Editing a nanobody against ribonuclease VapC

The target is ribonuclease VapC from Alphaproteobacteria, possibly a single domain of it. VapC proteins are RNA-cleaving toxins of bacterial toxin-antitoxin systems.

Target sequence: MFVDASAWAAIILSEPEVDAFEAKVFNAGFVLTSALATWETVRAVMRVSLQSQAKVQMIVAGYQRGVGARLVPIGEAEQEQALLAHARFGKGVHPARLNMGDCFAYACARTNGVPLLYKGDDFPLTDIEVA

Starting nanobody: QVQLQESGGGVVGPGGSLRLACAFSGRTSSIVARAWFRQTPGEERDFVAAIFSRFGGASYGDFVEGRFTITRDNAKNTVNLQMNFLKPEDTADYYCAALDLLVPSEGFDYWGQGTQVTVSS

Modelled complex:
Amino acid sequence: MFVDASAWAAIILSEPEVDAFEAKVFNAGFVLTSALATWETVRAVMRVSLQSQAKVQMIVAGYQRGVGARLVPIGEAEQEQALLAHARFGKGVHPARLNMGDCFAYACARTNGVPLLYKGDDFPLTDIEVA
Amino acid sequence: QVQLQESGGGVVGPGGSLRLACAFSGRTSSIVARAWFRQTPGEERDFVAAIFSRFGGASYGDFVEGRFTITRDNAKNTVNLQMNFLKPEDTADYYCAALDLLVPSEGFDYWGQGTQVTVSS
Repeated sequence: MFVDASAWAAIILSEPEVDAFEAKVFNAGFVLTSALATWETVRAVMRVSLQSQAKVQMIVAGYQRGVGARLVPIGEAEQEQALLAHARFGKGVHPARLNMGDCFAYACARTNGVPLLYKGDDFPLTDIEVA
Repeated sequence: QVQLQESGGGVVGPGGSLRLACAFSGRTSSIVARAWFRQTPGEERDFVAAIFSRFGGASYGDFVEGRFTITRDNAKNTVNLQMNFLKPEDTADYYCAALDLLVPSEGFDYWGQGTQVTVSS
């Protein structure tokens, strides 16, 4: 599965979905994420917790390492899929209102042939397979 | 406020085993990581192991090389360190630590008093 920033943040901030998301992550064969999803996760956790970047980075990295998360590259294929995702489902284009980070999470899941783990109402309005 | 109490330290021969325990008391709802560190006199603390998830999912310092296992017992509010194949280099004070998401500080926020592990022939 590819884990989106919305799901990482839900786990780390102990949001209502935390038990379900942790169970899915620990039962997955492969846990994938990206540098961009990690960047968004750190910023989201900083905004809510009001903690320093150094502290939040340690928490995020520690959790991701503990579950065996792998970073997948973002190259030309992901760039192309992210632009297509924005054209179809993007903010200002579609009710899904995918932002840049969402479009790259979508792209990485598509190019790696895996479902997406996410929180919220944006991705359900797309054609992505949910994890 | 969180309080941490280590136990299980002692003296063992090379190749032996010890099991350390850390009991947590107080408010733990915002604790996002529970860890073990070790320190020899005059040196900085070395990371040994940490657990960030309620379901397990541990990380280890490189020197551990598969010899130690961190586990969490949620019912007893404890974190344990099983240490196998101990070497003289493992001789140190071992500290339990916790990382609190809501404390405005750098690094680990709560520390136990330490328990001594001595590996001698």

The site is mostly helical, and numbering runs sequentially along each chain, with no antibody scheme. The binder's CDR2 loop faces the target's acidic Asp19 and Glu22 and a patch around Phe26, Gly62 and Tyr63. CDR3 meets the target from Ser49 to Ile59, and CDR1 also reaches Ile59.

All structures and binding outcomes here are computational predictions, not measured results. Each candidate is compared with the template, the best design so far, and edited residues are always the binder's.

The first candidate, with Ser53 to Tyr, Asp100 to Tyr and Ser105 to Asp, is likely a poorer binder than the template. Ser53 hydrogen bonds to the target's Glu22, whereas the larger tyrosine reaches target Ile12 instead. Next door, the binder's Arg54 loses its salt bridges to Asp19 and Glu22. CDR3 gains backbone hydrogen bonds to target Lys55, so the cost may lie in a disturbed CDR2.

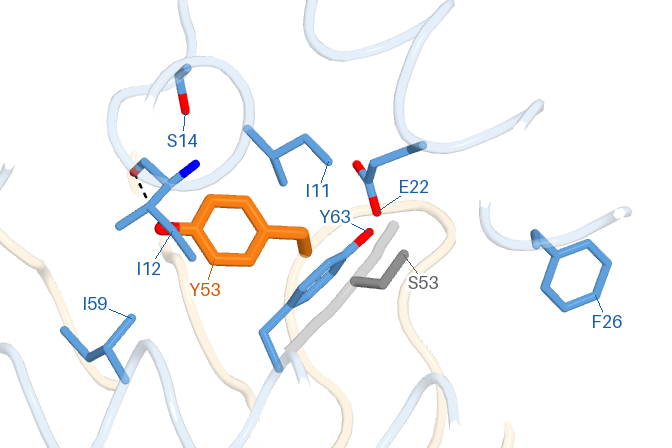
Ser53 to Tyr near Ile12, Glu22 and Tyr63, with the old side chain gray, the new one orange and target residues blue. Each close-up shows one of several predicted models, with close polar atoms joined by dashes; the description keeps to bonds found in a majority of the models.

If the binder takes Gly56 to Ser, Leu101 to Phe and Asp109 to Leu, it is predicted to bind far less strongly. The model cannot place it reliably, so only the old contacts offer clues. Leu101 rests against the target's Ser49, where a ring may not fit, and Asp109 forms a salt bridge with target Lys55 that leucine cannot make.

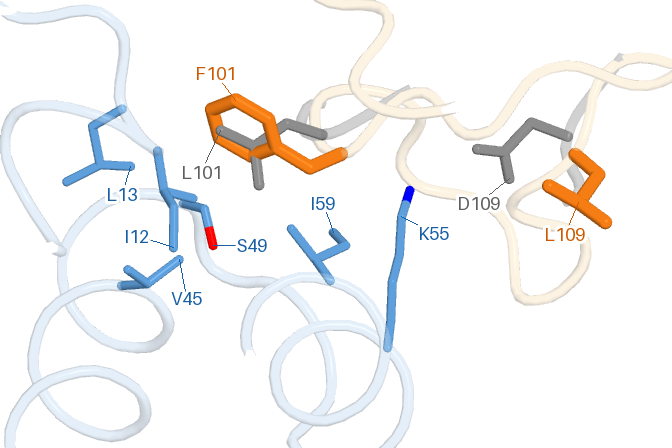
Leu101 to Phe and Asp109 to Leu, with the target's Val45, Ser49, Lys55 and Ile59.

As a variant of the template, Phe52 to His with Ser53 to Pro is expected to be a much weaker binder. No dependable binding position emerges. Phe52 lies against the target's Gly62 and Tyr63, and a helical glycine leaves a flat surface suited to a nonpolar ring. Histidine is more polar, while proline removes the Ser53 hydroxyl and constrains the backbone, so either could be responsible.

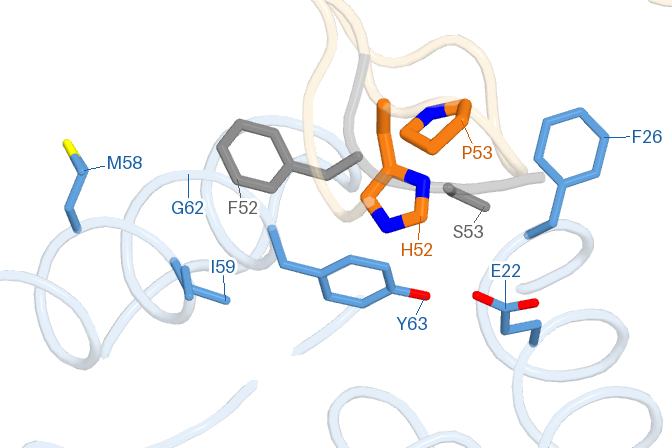
Phe52 to His and Ser53 to Pro, with the target's Glu22, Gly62 and Tyr63.

Consider Arg54 to Asp, Phe55 to Val and Pro104 to Leu, which together leave predicted binding about unchanged. Asp54 gives up the salt bridges and puts a negative charge near the target's Glu22. Val55 still touches target Glu22 and Phe26, and Leu104 makes fuller contact with target Gln51 than proline does. Either the salt bridges are worth little, as is common near solvent, or the other edits compensate.

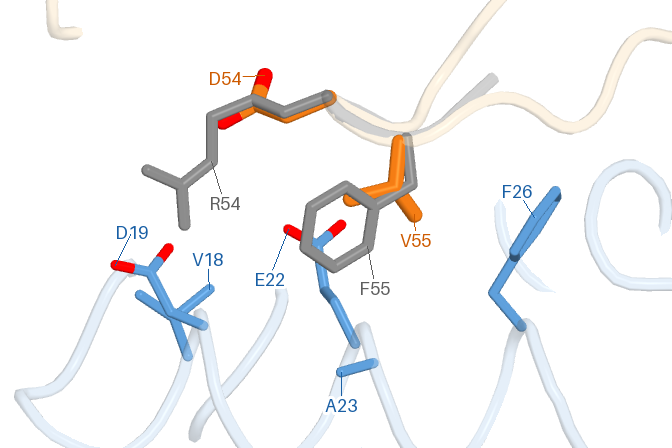
Phe55 to Val and Arg54 to Asp, with the target's Asp19, Glu22, Ala23 and Phe26.

In the variant with Phe52 to Arg and Asp100 to Lys, the modelled interaction is greatly weakened. Its placement is uncertain, but charge offers a plausible explanation. Arginine would replace a nonpolar contact close to the target's Arg65, and lysine would add positive charge where the binder's backbone holds target Lys55.

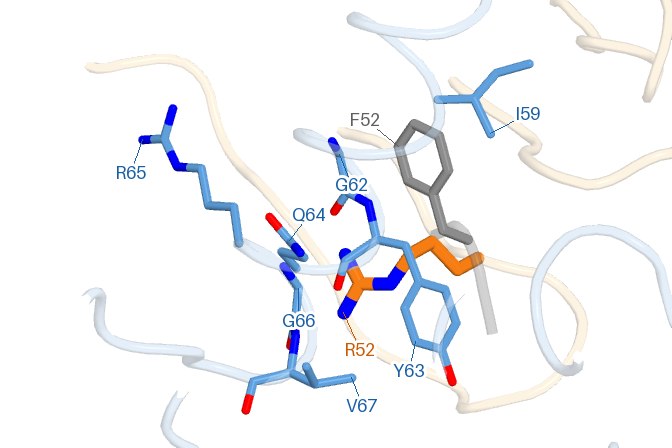
Phe52 to Arg, laid onto the template's pose, with the target's Gly62, Tyr63 and Arg65.

Ser53 to Asp with Gly57 to Ser likely makes a poorer binder than the template. Asp53 keeps no stable contact, perhaps because the target's Glu22, the serine's former partner, repels it. Ser57 gains a hydrogen bond to the backbone of target Gly62, but the binder's Phe55 shifts from target Ala23 and Phe26 toward Ile11 and Val25. A new hydrogen bond need not pay for a rearranged loop.

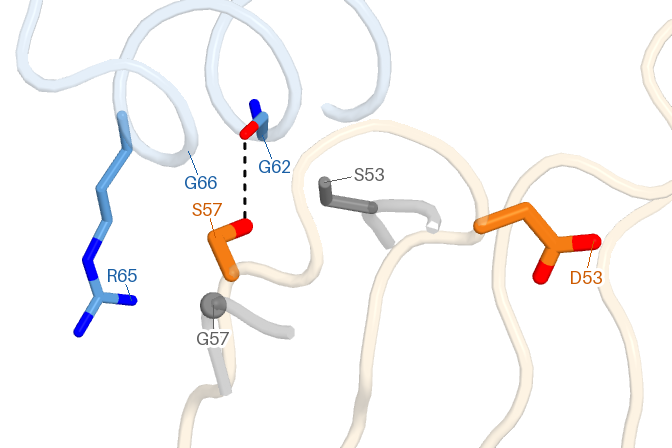
Gly57 to Ser and Ser53 to Asp, with the old binder laid onto the new pose, near the target's Gly62, Arg65 and Gly66.

Given Ala58 to Lys, Leu101 to Phe and Asp109 to Glu, the binder is expected to bind far more weakly. Again the model finds no convincing arrangement. Position 109 keeps its charge this time, which casts suspicion on the recurring Phe101. However, Lys58 also replaces a small residue that grazes the target's Gly66, so the cause stays open.

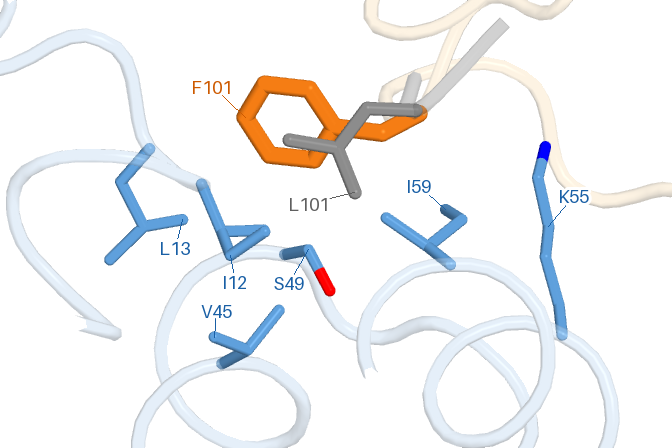
Leu101 to Phe among the target's Leu13, Val45, Ser49 and Ile59.

The variant with Phe55 to Gln, Asp100 to Glu and Val103 to Gly is a stronger predicted binder than the template. Gln55 retains contact with the target's Glu22 and Phe26, and a polar side chain may suit this partly charged surface. Positions 100 and 103 keep their backbone hydrogen bonds to target Lys55. The binder's Leu101 switches its backbone bond from target Gln51 to Lys55, and Leu102 meets target Ser49, though Arg54 loses its salt bridge to Glu22. Glycine may let CDR3 settle more easily, but no edit is isolated. This candidate becomes the template.

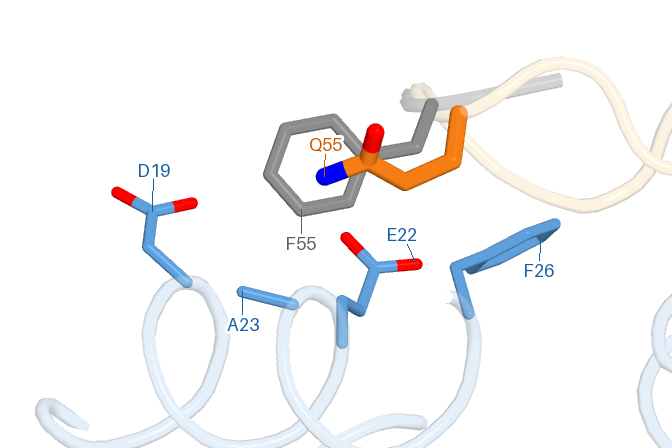
Phe55 to Gln beside the target's Glu22, Ala23 and Phe26.

Next come Glu100 to Asp and Leu102 to Glu, which help predicted binding. Asp100 restores the original residue and keeps the bond to the target's Lys55. Glu102 leaves target Ser49 and only brushes Gln51. The gains appear nearby: the binder's Leu101 returns its backbone bond from Lys55 to Gln51, Gly103 also bonds to Gln51, and Arg54 gains a backbone bond to target Glu22. A water-loving residue at 102 may favor a better loop shape. Both edits are carried into the template.

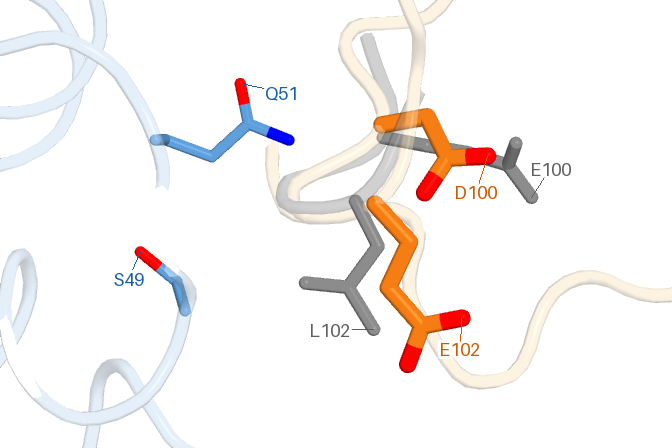
Leu102 to Glu and Glu100 to Asp, with the target's Ser49 and Gln51.

With Val32 to Ile and Ser53 to Pro, the computed interaction is much weaker. Ile32 keeps the valine's contact with the target's Ile59 and adds Ile12. Pro53, however, loses the serine's contact with target Tyr63, and the binder's Arg54 loses its backbone bond to Glu22. Proline is the likelier cause, since it features in another steep decline.

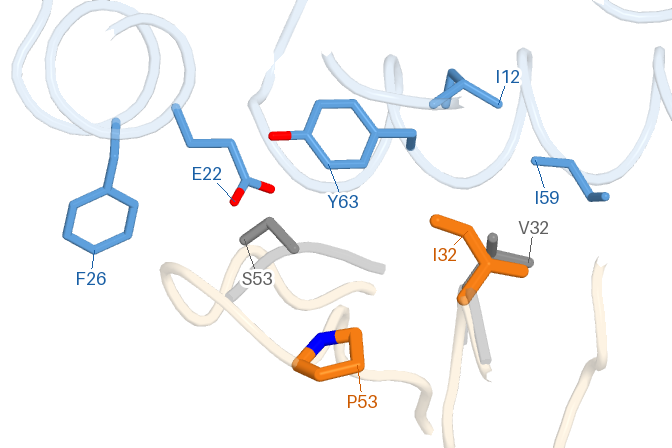
Val32 to Ile and Ser53 to Pro, with the target's Ile12, Glu22, Ile59 and Tyr63.

Phe52 to Leu, Gly57 to Arg and Gly103 to Arg likely give a far poorer binder than the template. The complex cannot be modelled with confidence. Leucine offers less surface than the ring spanning the target's Ile59, Gly62 and Tyr63. Both glycines give way to long cations, one where the backbone bonds to target Gln51 and Lys55, so crowding or repulsion may contribute.

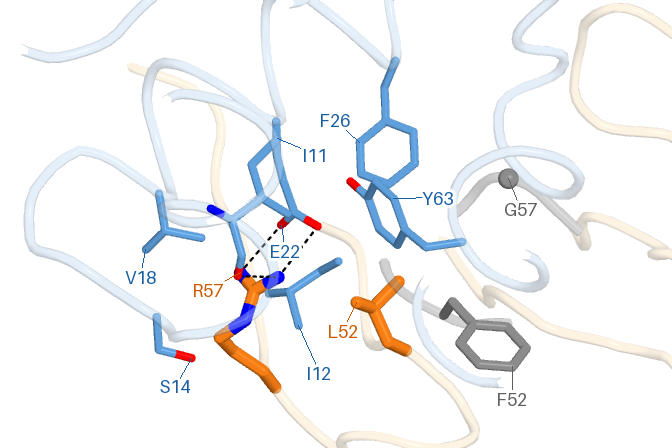
Phe52 to Leu and Gly57 to Arg, with the target's Ile12, Glu22, Phe26 and Tyr63.

Edited by Ser53 to Met, Arg54 to Gly and Gly103 to Gln, the binder is predicted to bind much less strongly. Met53 adds contacts with the target's Ile11 and Ile12, and Gln103 keeps its backbone bonds. Gly54 loses the arginine's hydrogen bond to target Ser14, and the binder's Gln55 leaves target Phe26. These modest changes do not explain so large a drop.

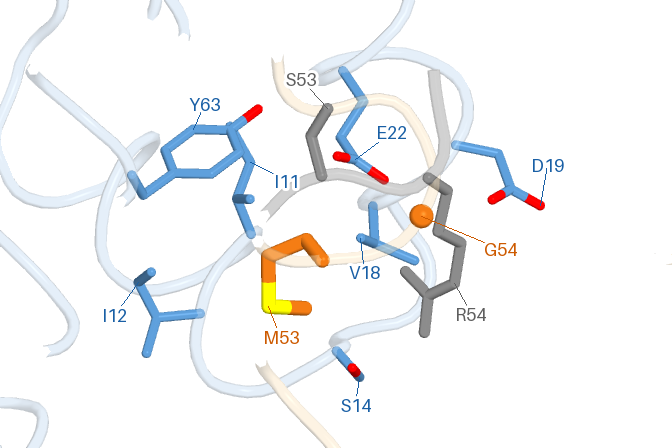
Ser53 to Met and Arg54 to Gly, with the target's Ile11, Ile12, Ser14 and Glu22.

The variant with Gln55 to Phe, Ala58 to Leu and Glu106 to Asp is expected to be a weaker binder. Phe55 touches the same target residues as glutamine, Asp106 keeps the hydrogen bond to the target's Ser52, and Leu58 gains a backbone bond with target Gly66. Yet the binder's Phe52 loses target Ile59, and Arg54 loses its backbone bond to Glu22. Added bulk may unseat CDR2.

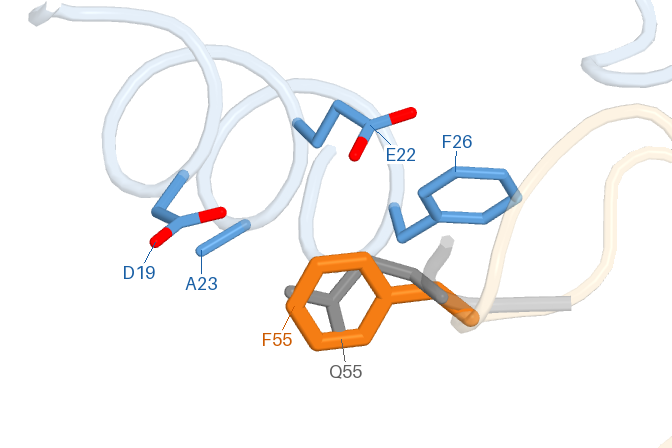
Gln55 to Phe beside the target's Glu22, Ala23 and Phe26.

Turning to Ser53 to Thr with Leu101 to Ile, predicted binding hardly changes. Thr53 keeps the target's Tyr63 and adds Phe26. Ile101 trades target Leu13 for Ile59 while retaining Ser49 and the backbone bond to Gln51. Both edits preserve chemistry and approximate size, which probably explains the tolerance. The template stays as it is.

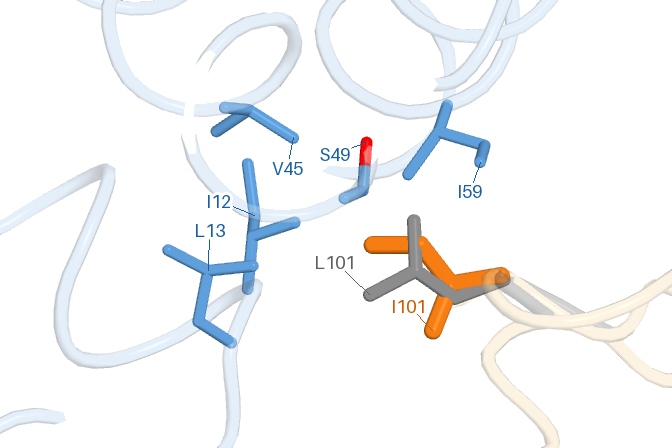
Leu101 to Ile among the target's Leu13, Val45, Ser49 and Ile59.

In the variant with Gly56 to His, Leu99 to Tyr and Leu101 to Gly, the modelled interaction is severely weakened. No trustworthy pose remains. Leu99 lies against the target's nonpolar Met58 and Ile59, where tyrosine may be too large. Glycine at 101 removes the side chain touching target Leu13 and Ser49, and histidine adds bulk near target Phe26. Any of these could matter.

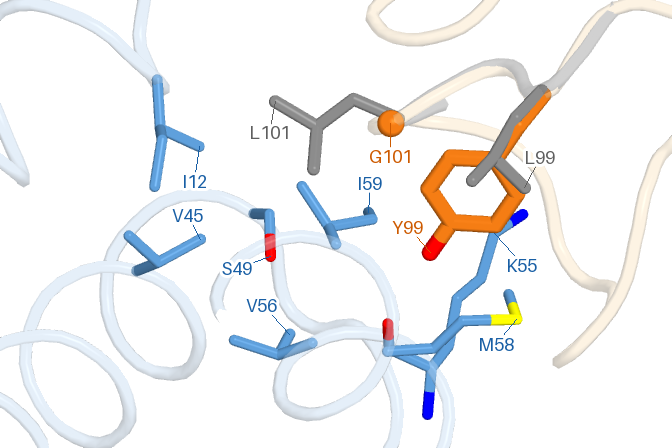
Leu101 to Gly and Leu99 to Tyr, laid onto the template's pose, with the target's Ser49, Met58 and Ile59.

Phe52 to Leu, Ser53 to Thr and Ala58 to Tyr likely yield a poorer binder than the template. Leu52 keeps the target's Gly62 and gains Gly66 but loses Ile59 and Tyr63. Tyr58 finds no lasting partner, and the binder's Arg54 again loses its backbone bond to target Glu22. Since Thr53 is tolerated in another candidate, the lost ring or the bulk at 58 seems more likely responsible.

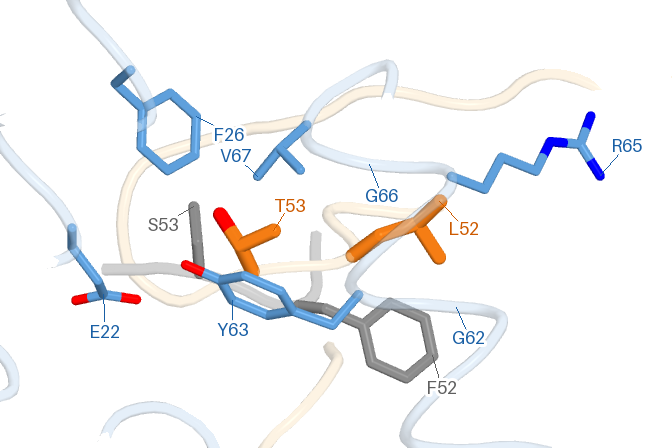
Phe52 to Leu and Ser53 to Thr, with the target's Phe26, Gly62, Tyr63 and Gly66.

The best design overall is the ninth candidate, which differs from the start by Phe55 to Gln, Leu102 to Glu and Val103 to Gly. It is predicted to bind better than the start, with moderate confidence in its interface.

Final nanobody: QVQLQESGGGVVGPGGSLRLACAFSGRTSSIVARAWFRQTPGEERDFVAAIFSRQGGASYGDFVEGRFTITRDNAKNTVNLQMNFLKPEDTADYYCAALDLEGPSEGFDYWGQGTQVTVSS

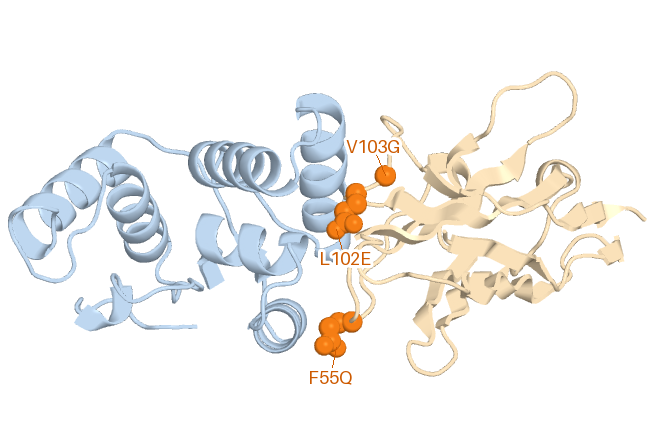
The whole final complex, with the target pale blue, the binder pale orange and side chains that differ from the start as orange spheres.

Because every candidate combines edits, preferences at single positions are inferences. In CDR2, the predictions favor phenylalanine at 52 against the target's Ile59, Gly62 and Tyr63, and a small serine or threonine at 53. Glutamine serves at 55, and positions 56 to 58 seem best kept small. The best design retains Arg54, though its original salt bridges appear dispensable.

In CDR3, they favor medium aliphatic side chains: leucine at 99 against the target's Met58 and Ile59, and leucine or isoleucine at 101 beside target Ser49. The backbone at 100, 101, 103 and 105 holds target Gln51 and Lys55, in a loop carrying Glu102 and Gly103. Acidic side chains at 106 and 109 meet target Ser52 and Lys55, respectively.

The predictions argue against replacing Phe52, putting proline, an acid or a large residue at 53, using phenylalanine or glycine at 101, and bringing positive charge near the target's Lys55. Extra contacts seem to offer little when they cost the loops their existing fit.